# Side-chain preferences of a minibinder site on a Bacteroides phage integrase domain

A phenylalanine, flanked by methionines and leucines, lay at the centre of the site studied on this target, a phage integrase SAM-like domain-containing protein from Bacteroides. The binder was a helical protein of 67 residues. All structures were modelled, and every statement about binding rests on a computed assessment of the interface, not on a measurement.

Target sequence: MSNFIFFMRDVVGELQDSGNLGTAHVYRSSLNAVLGFHGDDSLRFVDITPEWLKGFEVYLRARGCSWNTVSTYLRTLRAVYNRAVDRGKAEHVPRLFRSVYTGTRADRRKALDGDEMRKVLGSLPRESSVPPPLKRAQELFALMFLL

Starting binder: SSEYIDDYILILESFITRFENRSGGAYARLVVLLERYIDALEDGDDELADALYDRIVDAIEEIRRSR

Predicted structure:
Amino acid sequence: MSNFIFFMRDVVGELQDSGNLGTAHVYRSSLNAVLGFHGDDSLRFVDITPEWLKGFEVYLRARGCSWNTVSTYLRTLRAVYNRAVDRGKAEHVPRLFRSVYTGTRADRRKALDGDEMRKVLGSLPRESSVPPPLKRAQELFALMFLL
Amino acid sequence: SSEYIDDYILILESFITRFENRSGGAYARLVVLLERYIDALEDGDDELADALYDRIVDAIEEIRRSR
Repeated sequence: MSNFIFFMRDVVGELQDSGNLGTAHVYRSSLNAVLGFHGDDSLRFVDITPEWLKGFEVYLRARGCSWNTVSTYLRTLRAVYNRAVDRGKAEHVPRLFRSVYTGTRADRRKALDGDEMRKVLGSLPRESSVPPPLKRAQELFALMFLL
Repeated sequence: SSEYIDDYILILESFITRFENRSGGAYARLVVLLERYIDALEDGDDELADALYDRIVDAIEEIRRSR
């Protein structure tokens, strides 16, 4: 099974080699915290479970990390994990990071039905006035309504 | 980040809820791709989001062809 620590070290190296030194520093700080929690470099992707992540979150808080620092570390782990999924080194796990603080989502929000979704869509800015990632998301909505 | 991105994510999550109740491996694949897409948008990973967009379109078209 693929090793998370070795993969994350490679990602830090890639960021350093590309000149993204600030991001590389954040990733290294996060990696050092993971090594401190886990105790060695044996961590595999399959070992990263919701329970493991909650334990890591608790560990960070017990060391006095602010919630902003905790959120930064957990978002970094999520980004590394998702990159590993994209590269075929890990399998996607539904809602893996939902039980820990990543700073950008409230707790569970209720799902919208089709009419509620259309109302929210009607309140969004026109396609020509949104950044390209959100314009692409609007295109997906149109396609998914056909399903 | 923009106040509108939370609305986009809510809509994406709502489609996930709609589709995960449907039977069939093609919908299961679409749900996985949508979950990863939400993460990429929240994390500002535009390169990954673009790659996932293309794969989501392919998954949607696969479902439509199977009807």

The binder's helix 1 lay across that phenylalanine, the target's Phe141, while helices 2 and 3 reached the regions around the target's Arg78 and Leu140. Each design was compared with the parent, the best sequence up to that point. Below, residues numbered above 67 belong to the target, and the rest to the binder unless stated otherwise.

## Design 1: Leu10→His and Asp39→Glu

In helix 1, Leu10 rested against the target's Arg109 and Leu112. In helix 2, Asp39 formed a salt bridge with Arg78 and a hydrogen bond with Asn82. Computed binding went up sharply, and this design became the parent. His10 kept the leucine's contacts and added a hydrogen bond to the Lys110 backbone, while Glu39 retained the aspartate's partners. The new bond may have anchored the target's loop, although neither mutation was tested alone.

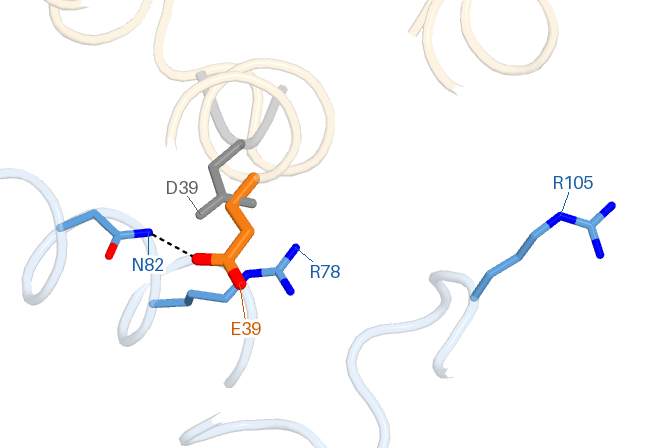
Asp39→Glu beside Arg78, Asn82 and Arg105, with the old side chain gray, the new one orange and target residues blue. Only one of the repeated predictions is pictured each time, with dashes for its possible hydrogen bonds; the text counts only contacts that most of the models share.

## Design 2: Thr17→Glu

Thr17, in helix 1, hydrogen-bonded to the target's Arg108 and touched Ala111. The mutation was expected to hurt and was dropped. Glu17 kept only the Ala111 contact, and Glu13 also lost touch with Arg108. Despite its complementary charge, the longer side chain apparently could not engage that arginine from here.

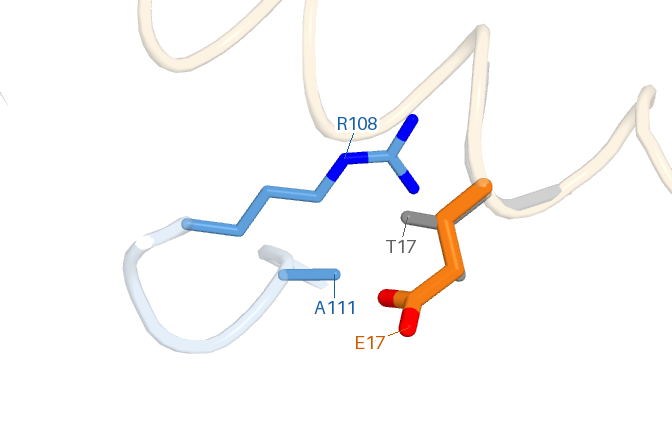
Thr17→Glu with the target's Arg108 and Ala111.

## Design 3: Tyr8→Phe and Phe15→Gly

Tyr8 lay among the target's Leu124, Leu134, Ala137 and Phe141 and hydrogen-bonded to Gln138. Further along helix 1, Phe15 met Met117, Phe141, Met144 and Phe145. Computed binding went down, so the parent stayed. Phe8, lacking the hydroxyl, retained only Ala137, and Gly15 had no lasting contact. Either loss could have been responsible, and glycine also tends to destabilise helices.

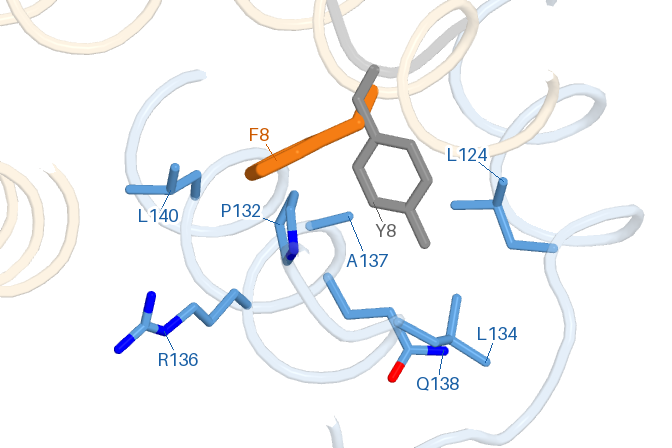
Tyr8→Phe among the target's Leu124, Leu134, Ala137 and Gln138.

## Design 4: Glu13→Met and Ile60→Leu

Glu13 touched the target's Arg108 and paired with Arg109, while Ile60, in helix 3, contacted Leu143, Met144 and Leu147. Computed binding was essentially unchanged, and neither mutation was kept. Met13 only grazed Ala106 and Asp107, and Leu60 lost Leu147. Salt bridges from Asp6 and Glu20 also disappeared, so the contacts did not explain this tolerance.

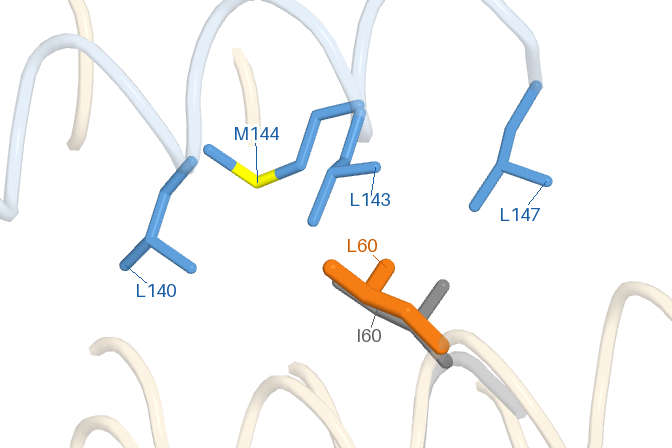
Ile60→Leu near the target's Leu140, Leu143, Met144 and Leu147.

## Design 5: Ala51→Arg

Ala51, in helix 3, made only marginal contact with the target's Asp86. Arginine was expected to help, and the design became the parent. Arg51 formed a salt bridge with Asp86 while the other contacts held. Its length and positive charge probably let it use a carboxylate that alanine could not.

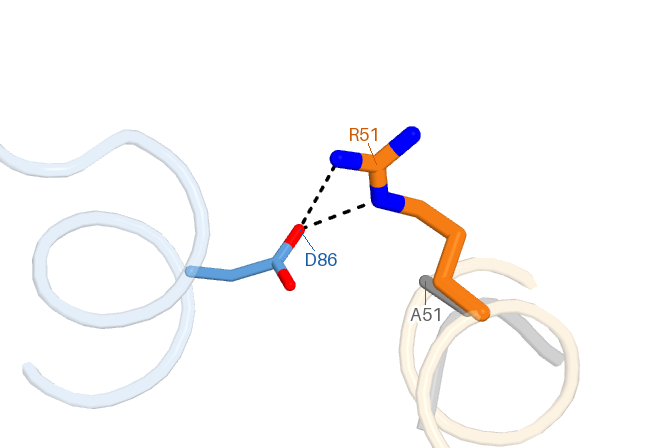
Ala51→Arg beside the target's Asp86.

## Design 6: Phe15→Ile and Asp43→Leu

Phe15 occupied the hydrophobic patch around the target's Phe141, and Asp43, in helix 2, touched Arg75 and paired with Arg78. Computed binding went down steeply, and both mutations were discarded. Ile15 kept Met117 and Met144 but lost Phe141 and Phe145. Leu43 gave up the salt bridge, showing only a backbone hydrogen bond with the target's Thr23. Lost aromatic packing and lost charge pairing were both plausible causes.

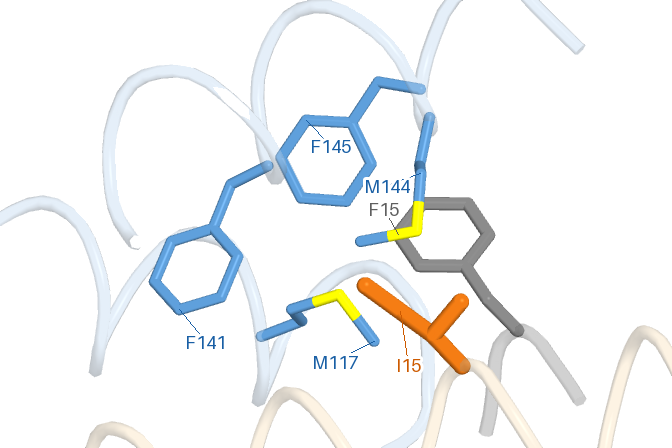
Phe15→Ile facing the target's Met117, Phe141, Met144 and Phe145.

## Design 7: Glu20→Leu

Glu20, in helix 1, formed a salt bridge with the target's Arg108. The substitution was expected to hurt and was not retained. Leu20 found no stable partner, and Ile16 and Glu35 also lost Arg108. A nonpolar side chain probably suited this basic loop poorly.

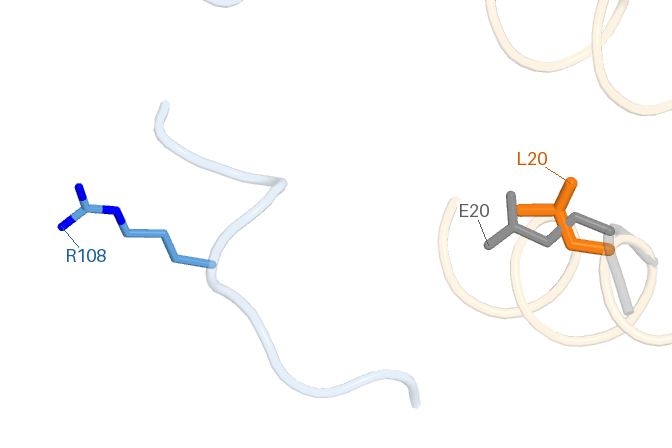
Glu20→Leu with the target's Arg108.

## Design 8: His10→Gln and Glu13→Asp

His10 contacted the target's Arg109, Leu112 and the Lys110 backbone, while Glu13 engaged Arg108 and Arg109. A large drop in computed binding followed, leaving the parent in place. Gln10 preserved the backbone hydrogen bond and the Leu112 contact but lost Arg109, and the shorter Asp13 had no steady partner. Because design 4 tolerated losing Glu13, the missing histidine ring or aspartate's poor helix propensity may have mattered more.

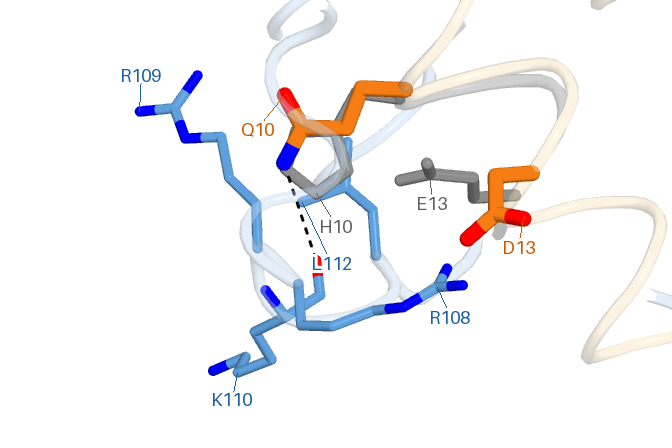
His10→Gln and Glu13→Asp along the target's Arg108, Arg109, Lys110 and Leu112.

## Design 9: Tyr4→Trp and Ile9→Asn

Early in helix 1, Tyr4 lay against the target's Leu124 and Pro125, and Ile9 merely brushed Arg109. Computed binding went down, and the pair was dropped. Trp4 contacted only Pro125, while Asn9 remained peripheral. The larger ring may have fitted poorly, or asparagine may have weakened the helix.

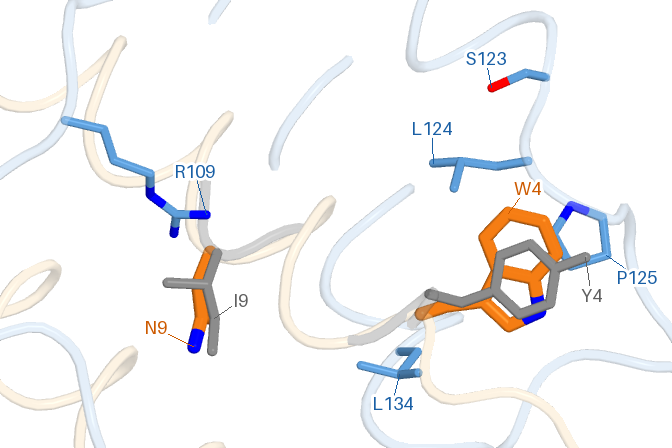
Tyr4→Trp and Ile9→Asn with the target's Arg109, Leu124 and Pro125.

## Design 10: Arg36→Met and Tyr37→Phe

In helix 2, Arg36 touched the target's His92 and Tyr37 touched Leu140. Together the mutations were expected to help, and both passed into the new parent. Met36 settled against Asn82 and Val85, and Phe37 reached Ala137 as well as Leu140. Nearby, Leu41 gained Pro133 and Leu134. Removing a charge and a hydroxyl probably allowed closer nonpolar packing, though their separate contributions were unknown.

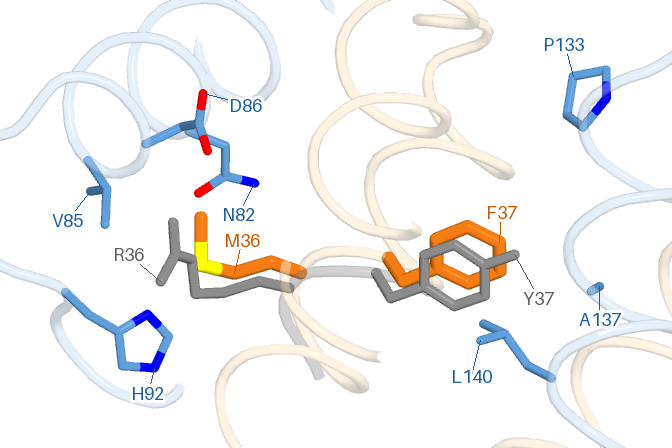
Tyr37→Phe and Arg36→Met with the target's Asn82, Val85, His92, Ala137 and Leu140.

## Design 11: Val32→Gln and Glu42→Gln

Val32 touched the target's His92, and Glu42, also in helix 2, paired with Arg78 and contacted Thr104. Computed binding held level, so the parent stayed. Gln32 still met His92, and Gln42 kept Thr104 while exchanging the salt bridge for a hydrogen bond to Arg78. With Glu39 and Asp43 also serving that arginine, the charge at position 42 may have been dispensable.

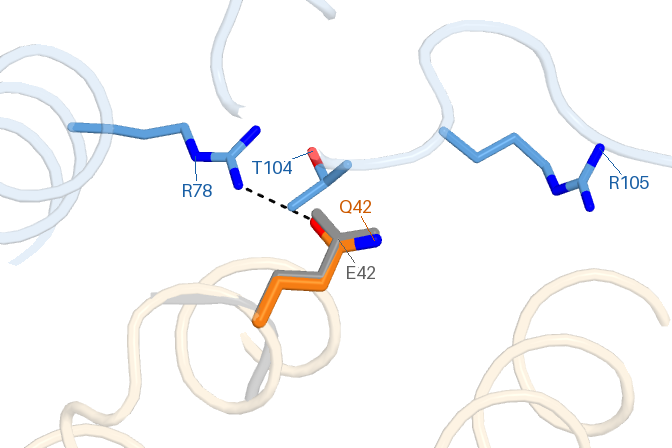
Glu42→Gln near the target's Arg78, Thr104 and Arg105.

## Design 12: Asp46→Gln and Tyr53→Asn

In helix 3, Asp46 touched the target's Pro133, and Tyr53 lay across Arg136, Glu139 and Leu140, hydrogen-bonding to Glu139. These mutations were expected to hurt and were set aside. Gln46 kept Pro133. Asn53 retained Leu140 and bonded to the Arg136 backbone but lost Glu139. Losing the tyrosine's broad ring and reach was the likelier cause, although it was not isolated.

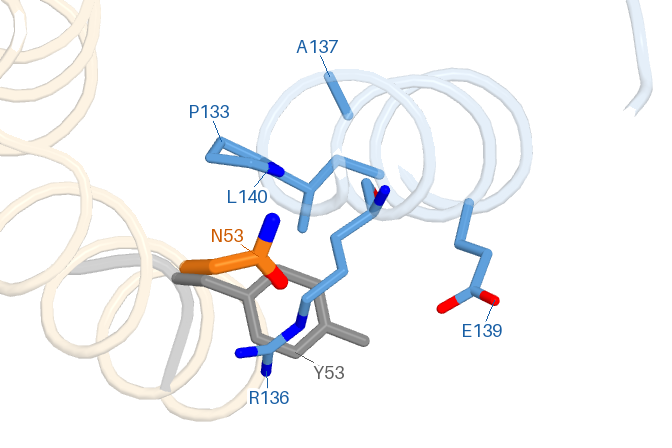
Tyr53→Asn with the target's Arg136, Glu139 and Leu140.

## Design 13: Tyr4→Met

In this parent, Tyr4 contacted only the target's Pro125. Methionine left computed binding about where it was and was not adopted. Met4 shifted to Leu134, which Leu41 no longer touched, suggesting an even exchange of nonpolar contacts.

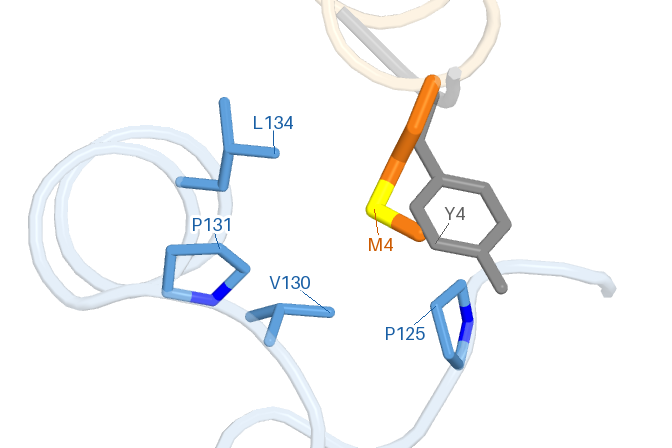
Tyr4→Met near the target's Pro125, Val130 and Leu134.

## Design 14: Glu42→Asp and Ile56→Met

Glu42 engaged the target's Arg78 and Thr104, and Ile56, in helix 3, rested on Leu140. Computed binding went down, and the parent was retained. Asp42 paired with Arg78 and Arg105 and made a backbone hydrogen bond with Arg75, while Met56 kept Leu140. However, Asp6, Glu39 and Glu47 lost salt bridges. The shorter acid may have rearranged the charge network unfavourably, though an effect of Met56 could not be excluded.

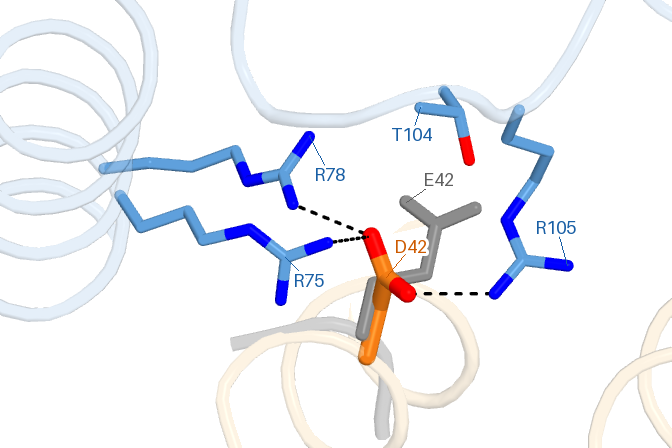
Glu42→Asp among the target's Arg75, Arg78, Thr104 and Arg105.

## Design 15: Asp50→Glu

Asp50, in helix 3, formed a salt bridge with the target's Arg136. The mutation was expected to make little difference and was not kept. Glu50 made the same bridge, the flexible arginine presumably accommodating either length.

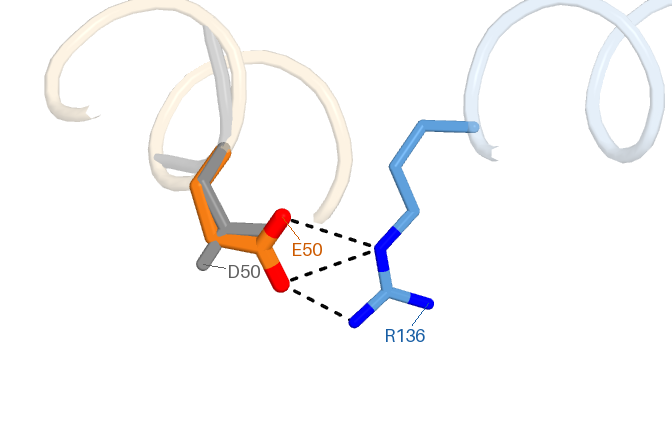
Asp50→Glu beside the target's Arg136.

## Design 16: Tyr4→Met and Val32→Gln

Tyr4 touched the target's Pro125, and Val32 touched His92. Computed binding showed no clear change, and the parent stood. Met4 reached both Pro125 and Leu134, and Gln32 kept His92. Small gains and losses nearby appeared to balance, as in design 13.

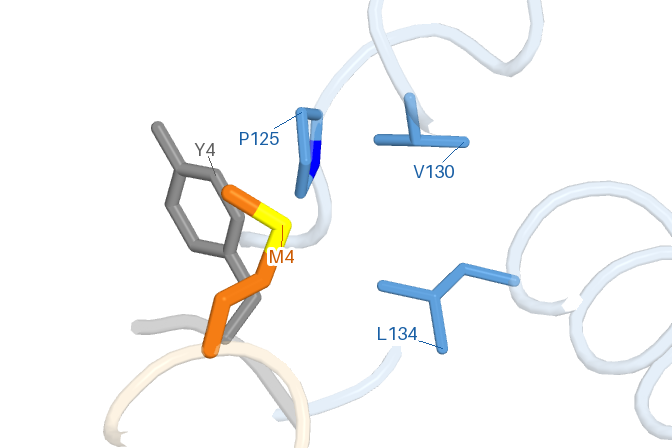
Tyr4→Met with the target's Pro125, Val130 and Leu134.

## Design 17: Thr17→Glu and Tyr27→Trp

Thr17 contacted the target's Arg108 and Ala111, while Tyr27, in helix 2, scarcely reached Leu147. The pair was expected neither to help nor to hurt and was not carried forward. Glu17 again lacked the Arg108 hydrogen bond, but Trp27 made fuller contact with Leu147. The larger ring may have offset the cost seen in design 2, although the parent had also changed since then.

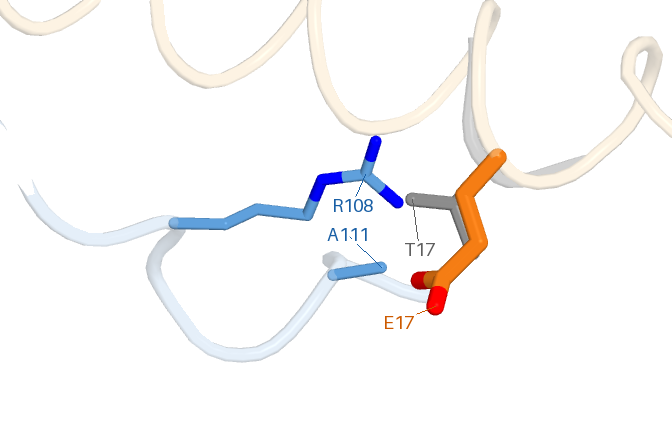
Thr17→Glu beside the target's Arg108 and Ala111.

## Design 18: Glu35→Gln and Phe37→Val

In helix 2, Glu35 lay at the edge of the target's His92, and Phe37 contacted Ala137 and Leu140. Computed binding went down, and both mutations were dropped. Gln35 gained a hydrogen bond to His92, but Val37 had no persistent contact, and Leu41 lost Pro133. Valine was probably too short to fill the ring's space.

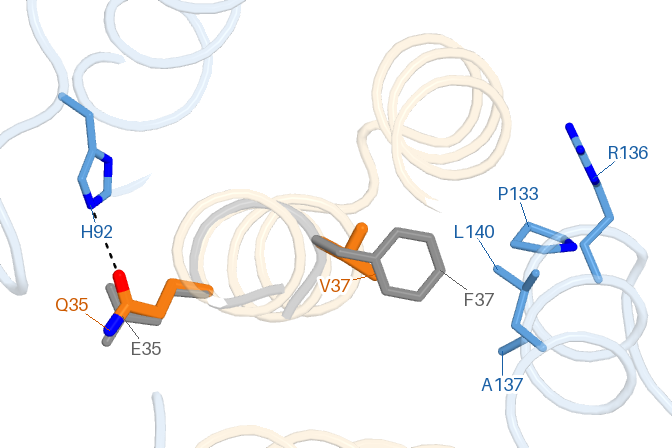
Phe37→Val and Glu35→Gln with the target's His92, Pro133, Ala137 and Leu140.

## Design 19: Val32→Gln

Val32 rested against the target's His92. With this mutation alone, computed binding stayed about the same, and the parent was kept. Gln32 preserved the contact, consistent with designs 11 and 16 and with a position that accepted either polarity.

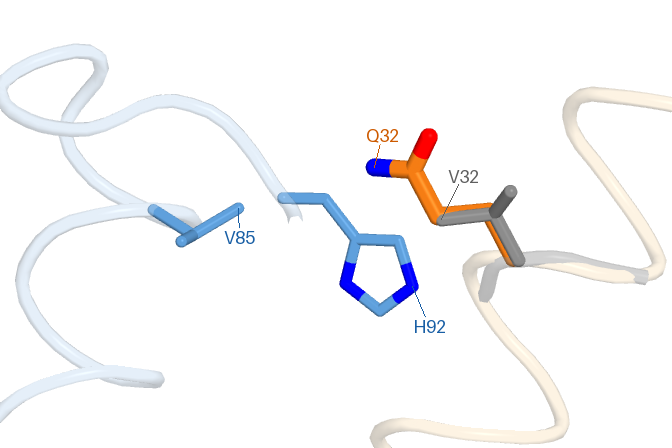
Val32→Gln near the target's Val85 and His92.

## What the predictions favored

Design 10 was the best overall, carrying Leu10→His, Arg36→Met, Tyr37→Phe, Asp39→Glu and Ala51→Arg. Its interface was modelled with confidence, and its computed binding was far above that of the starting binder.

Final binder: SSEYIDDYIHILESFITRFENRSGGAYARLVVLLEMFIEALEDGDDELADRLYDRIVDAIEEIRRSR

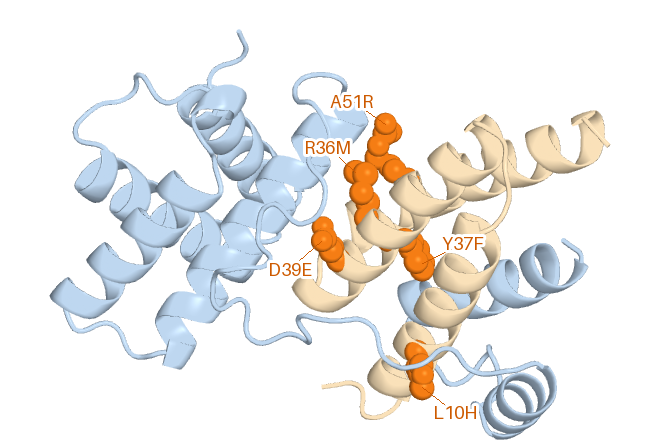
The final complex, with the target pale blue, the binder pale orange and the side chains that differ from the start as orange spheres.

The predictions favored a nonpolar core with large aromatic side chains: Tyr8 and Phe15 around the target's Phe141, and Phe37 and Tyr53 on Leu140. Met36 lay against Val85, and the untested Ile11 and Phe19 completed the core. Every design that shrank one of those four aromatics lowered computed binding, although each carried a second mutation.

Around the core, the predictions favored polar groups with the right reach. His10, Thr17 and Glu20 served the target's loop from Arg108 to Leu112, acids at positions 39 and 43 faced Arg78, and Arg51 paired with Asp86. Positions 4, 32 and 50 tolerated methionine, glutamine and glutamate, respectively. The changes to avoid were smaller side chains in place of the core aromatics, leucine in place of the acids at 20 and 43, and, less certainly, shortening Glu13 or Glu42 to aspartate.